# Antibody Fv design against acyl-CoA binding domain containing 7

The target is acyl-CoA binding domain containing 7 from Nothobranchius furzeri.

Target sequence: LTETQFLMINLIIIIRIKNNKLCIFWKPTNEELLTLYGLYKQVLVGDVNTERPTVDPTGKAKWDAWQSRKGMSKDDAMATYITEANGIISKYGM

Starting Fv, numbered sequentially along each chain: VH: EVQLLESGGGLVQPGGSLRLSCAASGFTFSSYFMAWVRQAPGKGLEWVSLLNDDGILSYYADSVKGRFTISRDNSKNTLFLQMNRLRVEDTAVYFCVRPNFLGLDAIDLWGRGTLVTVSS VL: DIQMTQSPSTLSASVGDRVTMTCRASQTVNYFLAWYQQKPGKAPKLLIYQADNLASGIPSRFSGSGSGTEFTLTISSLQPDDVATYYCQQSFGSPTFGLGTKVEIK

Predicted complex (target, then binder):
């Protein structure tokens, strides 16, 4: 589990390194970033376990992205994260 | 008001220890990665350490690995930096900072800084 | 580590001038580039994120451009309030900062 959590952070770093190899013009959309964030939280923590923020628009969007993954297993969230990250890499001529 | 306020800086001898605190307010602290950046007097900026939103995953600059420990208490909206085996080259103003994932980790909030002086 | 080289080290200009400064990365950082303004005795302030997006509350005379390895910060009409040191910072790898460009009024 700790090793899996460390690997999730390394996957974000690996995506940045792969962008260096593939395409210098990738500018991820907020939607793409929030998709990865929600899956990251589902892997690391599991189902959303906090109240939705009321005063922080970025915090609200992050919470909503996490909440949308409620019920996914950690293994399924990990597999989906990798698929989504690879889809982004492929989309931008990577 | 959205702010970060550091405390715990001071004068310490080489080999000594110091613990920095950073009080956060005005935003959902537990939703953000947090970091420390330092600036030696008259010099540029140097990234020191990063901690994820749950306080589980941490990263350190090579120059501080094994000596500094970043941590957080989300119930108290507080970030910490435990600094051990301090060296003269650790002398700097230490900033508590909030990187924003949606801005590709650009730092959209800086604390006022706290000065650490390591001197005989 | 990715090294960031800023030029010039010091830039002197008159009020109203268009000024530009550059930041070069030792390898591609894609769009993972931010610009900060720092006045003496103060914390840095975010000006530009994602290479070319203006941060909230920053005057429209500031603009950023570039991608990959070469980036430019432009002030379209220099004001006295813009006297400061400007730093670029990449976040593509382990974060690193340039050494800064100090902007002065003649």
């Amino acid at each position: 589990l700790t090793e899996t959590q460390f690997l999730m952070i390394n996957l974000i770093i690996i995506i940045r390194i792969k962008n260096n190899k593939l395409c210098i013009f990738w500018k991820p959309t907020n939607e793409e970033l929030l998709t990865l964030y929600g899956l990251y939280k589902q892997v690391l923590v599991g189902d959303v376990n906090t109240e939705r923020p009321t005063v922080d628009p970025t915090g609200k969007a992050k919470w909503d992205a996490w909440q949308s993954r409620k019920g996914m297993s950690k293994d399924d969230a990990m597999a989906t994260y990798i698929t989504e990250a690879n889809g982004i890499i492929s989309k931008y001529g990577m | 008001e959205v702010q970060l306020l550091e405390s715990g800086g001071g004068l310490v001898q080489p080999g000594g220890s110091l613990r920095l605190s950073c009080a956060a307010s005005g935003f959902t602290f537990s939703s953000y990665f947090m970091a420390w950046v330092r600036q030696a007097p008259g010099k540029g900026l140097e990234w020191v350490s990063l901690l994820n939103d749950d306080g589980i995953l941490s990263y350190y600059a090579d120059s501080v690995k094994g000596r500094f420990t970043i941590s957080r208490d989300n119930s108290k909206n507080t970030l910490f930096l435990q600094m051990n085996r301090l060296r003269v080259e650790d002398t700097a103003v230490y900033f508590c900072v909030r990187p924003n994932f949606l801005g590709l980790d650009a730092i959209d909030l800086w604390g006022r800084g706290t000065l650490v002086t390591v001197s005989s | 580590d990715i090294q960031m080289t800023q030029s010039p080290s010091t830039l002197s200009a008159s009020v109203g001038d268009r000024v530009t400064m550059t930041c070069r990365a030792s390898q591609t950082v894609n769009y993972f580039l931010a610009w900060y303004q720092q006045k003496p005795g103060k914390a840095p302030k975010l000006l530009i994120y994602q290479a070319d997006n203006l941060a909230s509350g920053i005057p429209s005379r500031f603009s950023g451009s570039g991608s990959g390895t070469e980036f430019t910060l432009t002030i379209s009409s220099l004001q006295p309030d813009d006297v400061a040191t400007y730093y670029c910072q990449q976040s593509f790898g382990s974060p690193t900062f340039g050494l800064g460009t100090k902007v002065e009024i003649k």

All structures and binding effects described here are computed, not measured.

## Light-chain CDR-L1

The light-chain F32L mutant ranks worse than the starting design. F32 lies against target R16, whereas leucine finds no steady partner, and contacts rearrange in heavy-chain CDR-H3. A broad aromatic face probably suits the arginine better.

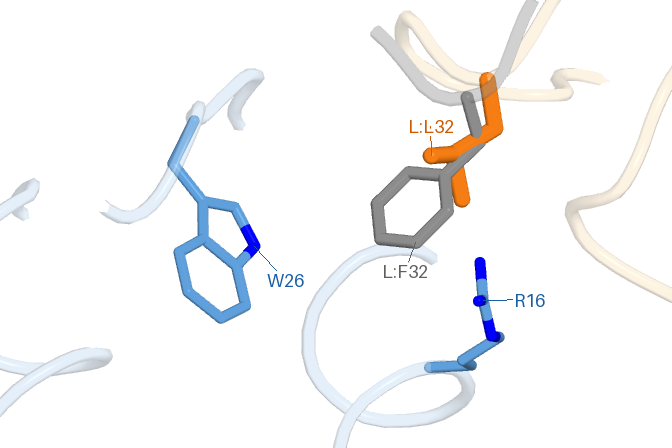
Light-chain F32L near target R16 and W26, with the old side chain gray, the new one orange and target residues blue. Only one of the repeated predictions is pictured each time, with dashes for its possible hydrogen bonds; the description keeps to bonds found in a majority of the models.

Light-chain N30S leaves predicted affinity about the same. N30 rests on target F25 and W26 and hydrogen-bonds to the W26 backbone. Serine gives up the packing but bonds to the backbones of both I24 and W26, while several contacts with target R16 disappear. The swap is not kept.

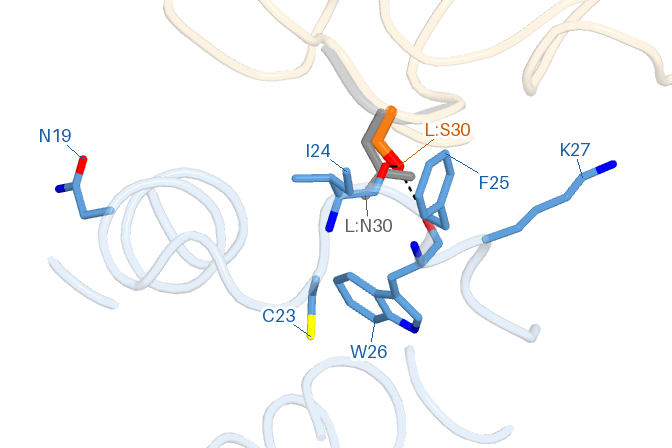
Light-chain N30S with target I24, F25 and W26.

Light-chain N30D is strongly disfavored by the calculation, and the complex has no reliable model. Aspartate resembles asparagine in shape, but is charged and cannot donate a side-chain hydrogen bond, which may matter beside the target's backbone.

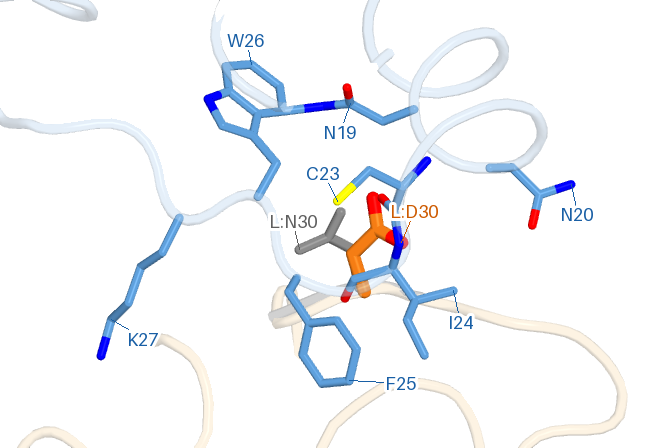
Light-chain N30D overlaid on the earlier pose, near target I24, F25 and W26.

## Heavy-chain CDR-H1, CDR-H2 and other loops

Heavy-chain N52I is predicted to impair binding. The asparagine hydrogen-bonds to target Y40, which isoleucine only grazes. The binder shifts, heavy-chain D53 loses its hydrogen bond to target Y37, and heavy-chain D54 loses its salt bridge to target K41. N52 seems to help position this polar cluster.

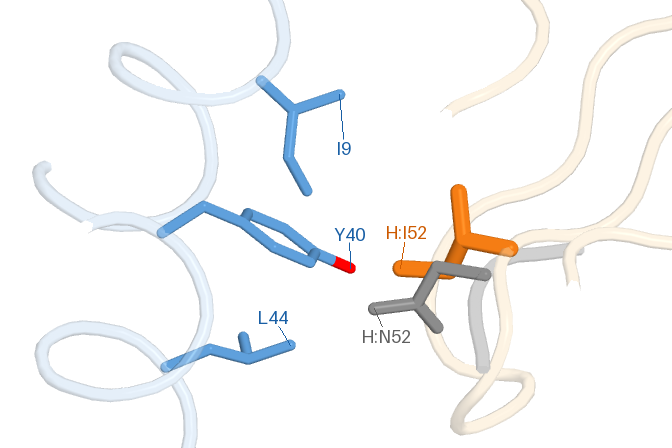
Heavy-chain N52I with target I9, Y40 and L44.

Combining heavy-chain F27L, L57P and L102T makes predicted affinity decrease sharply. Originally, F27 brushes target D56, L57 meets target I9, and L102 sits against target L33, L34 and T58. The mutant cannot be placed with confidence. Proline could distort CDR-H2 and threonine offers less hydrophobic surface, but the swaps' effects cannot be separated.

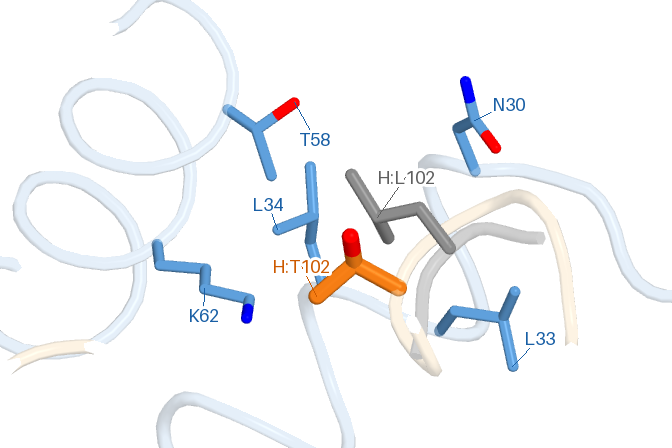
Heavy-chain L102T overlaid on the earlier pose, near target L33, L34 and T58.

Heavy-chain Y59F with light-chain T28S has a neutral predicted effect. Y59 lies on target I9 and I13, and phenylalanine keeps neither contact in a shifted pose. Serine hydrogen-bonds to target N20, which threonine hardly reached. Gains and losses may cancel, and neither swap is kept.

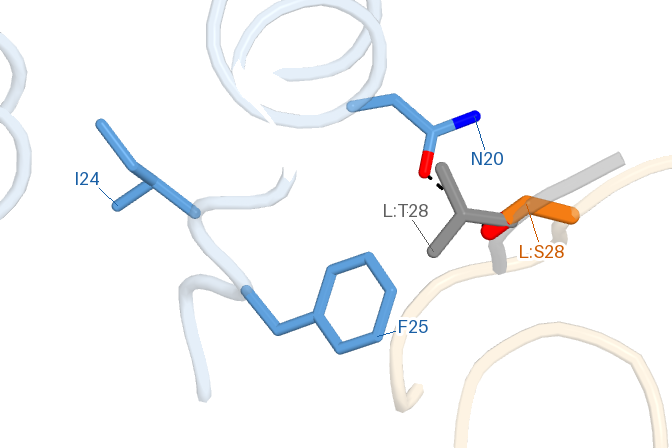
Light-chain T28S with target N20, I24 and F25.

The mutant with heavy-chain Y32D and F33Y plus light-chain T28M ranks level with the start. Position 32 trades contacts with target D56 and T58 for a salt bridge to target K62. Y33 only skims target Y40, where phenylalanine packed, and methionine reaches target I24. The pose moves, costing heavy-chain T28 its hold on target P53 and D56. The starting design remains the best design so far.

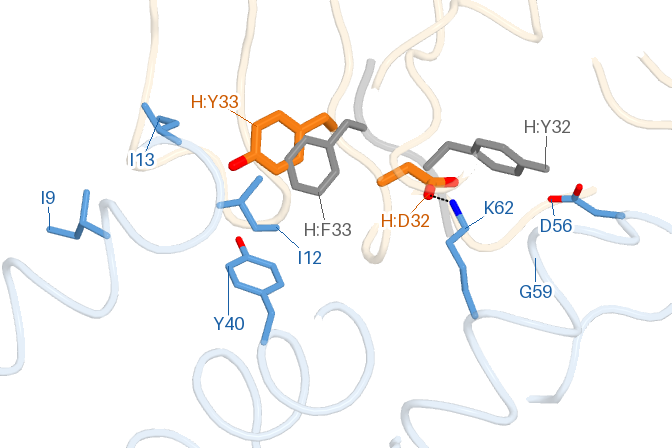
Heavy-chain Y32D and F33Y with target Y40, D56 and K62.

## Light-chain position 30 and the surrounding loops

Pairing heavy-chain Y59P with light-chain N30D has a strongly negative predicted effect, and no dependable pose emerges. The swaps remove the tyrosine covering target I9 and I13 and the asparagine bonded to target W26. N30D is already very unfavorable alone, so this says little about the proline.

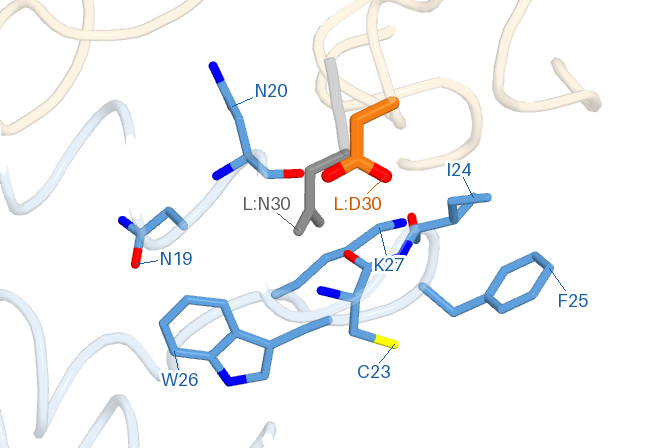
Light-chain N30D with target I24, F25 and W26.

Heavy-chain Y32T and F101I together with light-chain N30K rank far worse. Two aromatic rings go: Y32 from target D56 and T58, and F101 from target L33 and Y37. A long, charged lysine also replaces the asparagine beside target W26. The binding geometry is uncertain, and any of these could contribute.

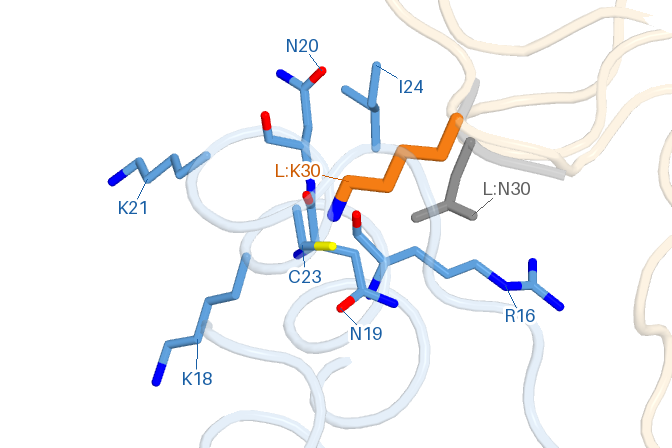
Light-chain N30K overlaid on the earlier pose, near target N19, N20, C23 and I24.

Heavy-chain L57K plus light-chain N30F is predicted to impair binding severely. One swap puts a charge where leucine met target I9, and the other puts a bulky ring where asparagine bonded to the target backbone. Both are plausible mismatches, though no trustworthy model shows their effects.

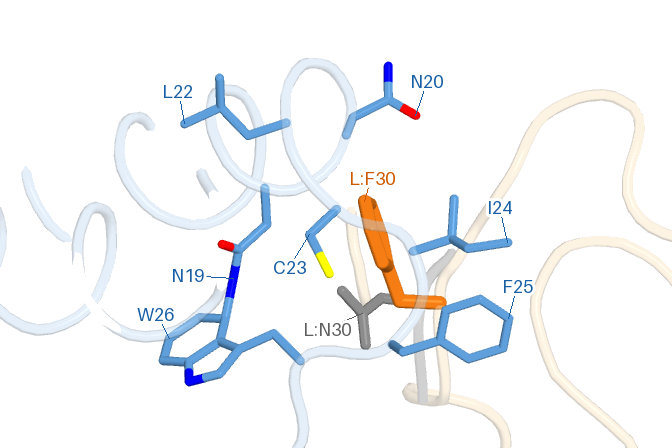
Light-chain N30F overlaid on the earlier pose, near target I24, F25 and W26.

With heavy-chain S31T and L102A and light-chain F92V, predicted affinity decreases. S31 binds target K62 through its backbone, which threonine could in principle preserve. The other swaps shrink side chains that cover target L33, L34 and T58 (L102) and target R16, N19 and N20 (F92). Lost packing is a possible cause, but the new pose is unresolved.

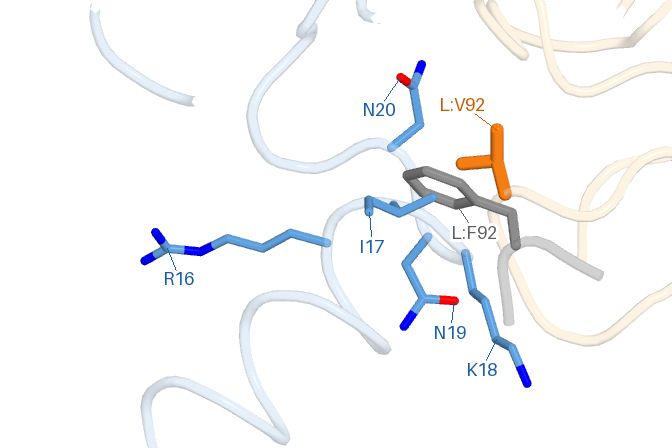
Light-chain F92V with target R16, N19 and N20.

Light-chain N30I is disfavored by the calculation and yields no convincing placement. Isoleucine's side chain cannot replace the hydrogen bond to target W26. Taken together, the mutants suggest that this pose suits a small, uncharged hydrogen-bond donor at position 30.

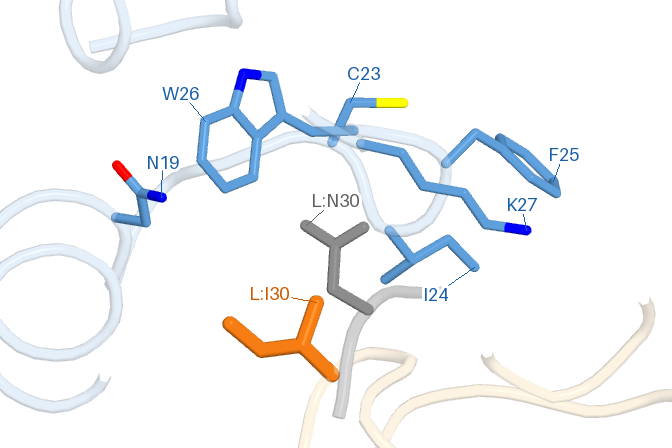
Light-chain N30I with target I24, F25 and W26.

## CDR-H3 and the light-chain loops

Heavy-chain N100E with light-chain N30S ranks better and becomes the best design so far. N100 scarcely reaches target T58, whereas glutamate forms a salt bridge with target K62. Serine touches target C23 and bonds to the I24 backbone. Since N30S alone is neutral, the new charge pair probably supplies the gain, even though heavy-chain F101 and L104 lose packing.

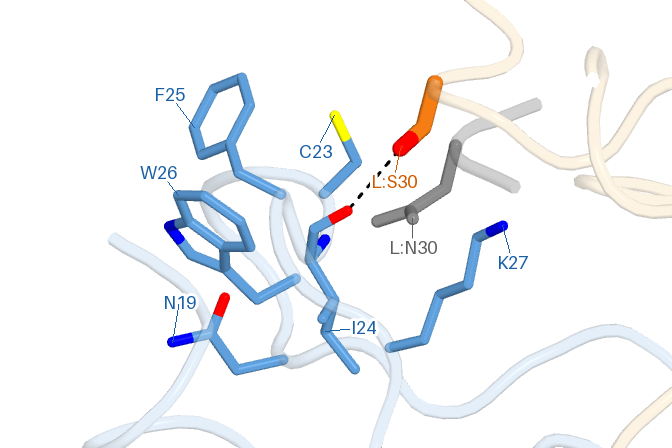
Light-chain N30S with target C23, I24 and W26.

Adding light-chain G93R to this design has a negative predicted effect. Glycine has no stable target contact, and arginine only brushes target I17 and N20, while light-chain Q50 loses a backbone hydrogen bond to target K27. The loop may need glycine's flexibility, or the added charge may sit poorly near target R16.

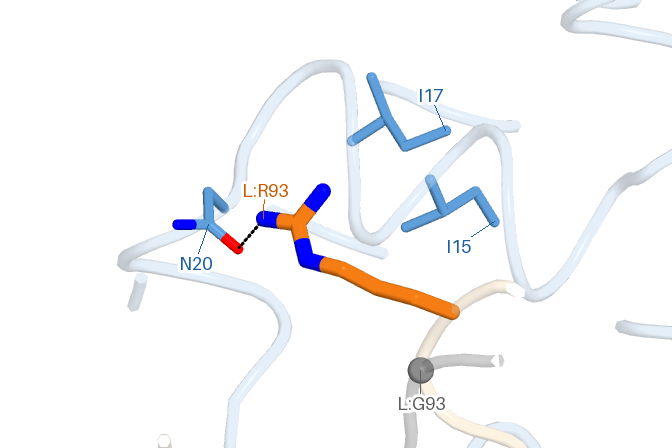
Light-chain G93R with target I15, I17 and N20.

Heavy-chain G103K is predicted to improve binding and is carried forward. Glycine lightly touches target N30 and L33, and lysine makes no lasting contact. However, heavy-chain F101 returns to target L33 and Y37, and heavy-chain L104 to target P28, although the light-chain Q50 bond to target K27 is lost. The benefit may be indirect, through the shape of CDR-H3.

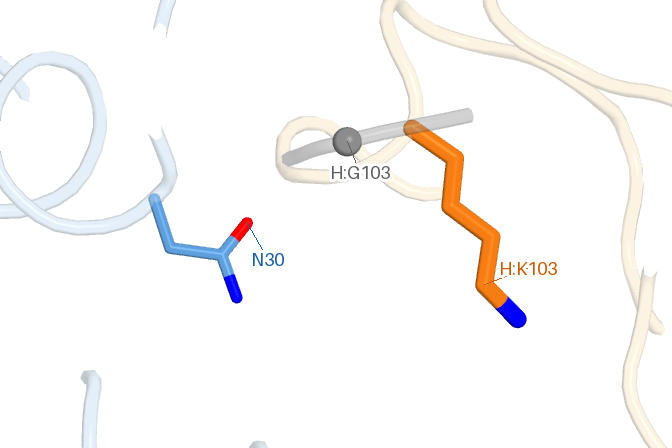
Heavy-chain G103K near target N30.

Heavy-chain F101V with light-chain S91W and P95Q ranks about the same as the best design so far. Valine gives up the ring's packing on target L33 and Y37, only grazing L11 and L33. Tryptophan, replacing a serine with no steady contact, meets target I12 and makes a backbone hydrogen bond to target R16. Neither residue at position 95 engages the target. New packing may offset the loss, and the swaps are not kept.

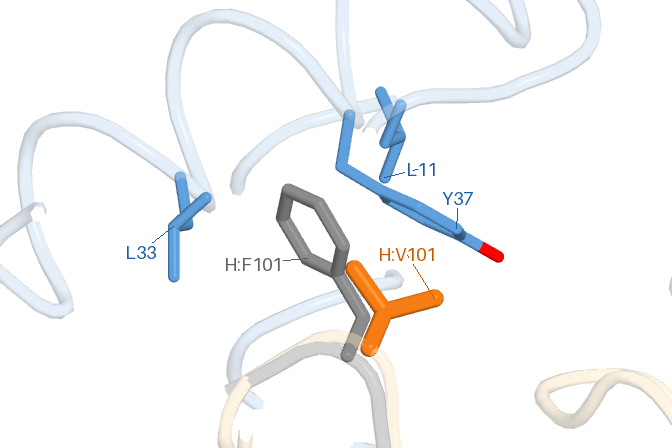
Heavy-chain F101V with target L11, L33 and Y37.

For heavy-chain S31A and D105L with light-chain Y31I, predicted affinity increases, and all three are kept. A31 preserves the backbone bond to target K62. D105, originally paired with target R16, has no steady partner by this stage, and neither does leucine. I31 retains target K27 but releases F25 and W26. In the shifted pose, heavy-chain L102 gains target K62, while heavy-chain F101 and L104 lose packing. These contacts do not clearly explain the gain or single out a swap.

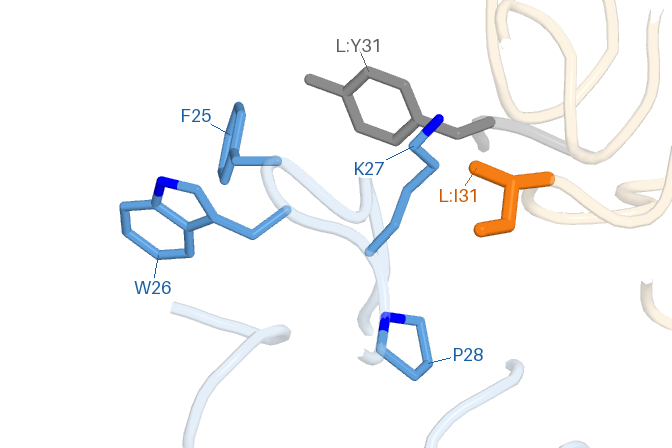
Light-chain Y31I with target F25, W26, K27 and P28.

## The complete interface

The best design overall carries heavy-chain S31A, N100E, G103K and D105L, plus light-chain N30S and Y31I. It ranks far better than the start, with moderate confidence in its modelled interface.

Final sequence: VH: EVQLLESGGGLVQPGGSLRLSCAASGFTFSAYFMAWVRQAPGKGLEWVSLLNDDGILSYYADSVKGRFTISRDNSKNTLFLQMNRLRVEDTAVYFCVRPEFLKLLAIDLWGRGTLVTVSS VL: DIQMTQSPSTLSASVGDRVTMTCRASQTVSIFLAWYQQKPGKAPKLLIYQADNLASGIPSRFSGSGSGTEFTLTISSLQPDDVATYYCQQSFGSPTFGLGTKVEIK

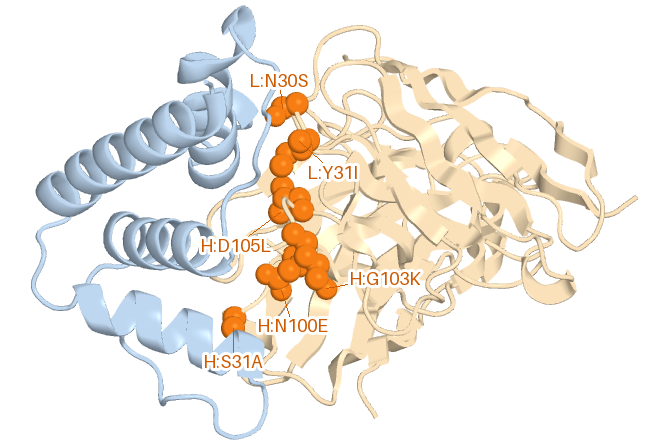
The final complex, with the target pale blue, the binder pale orange and side chains that differ from the start as orange spheres.

## What the target wants from a binder

The predictions favor acidic partners for the target's lysines: heavy-chain E100 for K62, heavy-chain D53 and D54 for K41, and light-chain D52 for K27. Of these, only the glutamate is supported by a swap. Target Y37 and Y40 take hydrogen bonds from the polar heavy-chain N52 and D53 pair, and target D56 from heavy-chain T28 and Y32.

Hydrophobic side chains carry the packing. Heavy-chain F101 and L102 cover target L33, L34, L36 and Y37, heavy-chain F33 meets target Y40, and heavy-chain I56 and L57 meet target L44. Mutants that alter heavy-chain Y32, F33 or F101 alongside other swaps can break even, so these rings may be replaceable. Lysine is favored over glycine at heavy-chain 103, despite making no steady contact.

At light-chain 30, the calculations favor asparagine or serine over aspartate or isoleucine, and mutants containing lysine or phenylalanine there also rank poorly. They likewise argue against leucine at light-chain 32, arginine at light-chain 93, isoleucine at heavy-chain 52 and, less certainly, prolines at heavy-chain 57 and 59 or smaller residues at heavy-chain 102.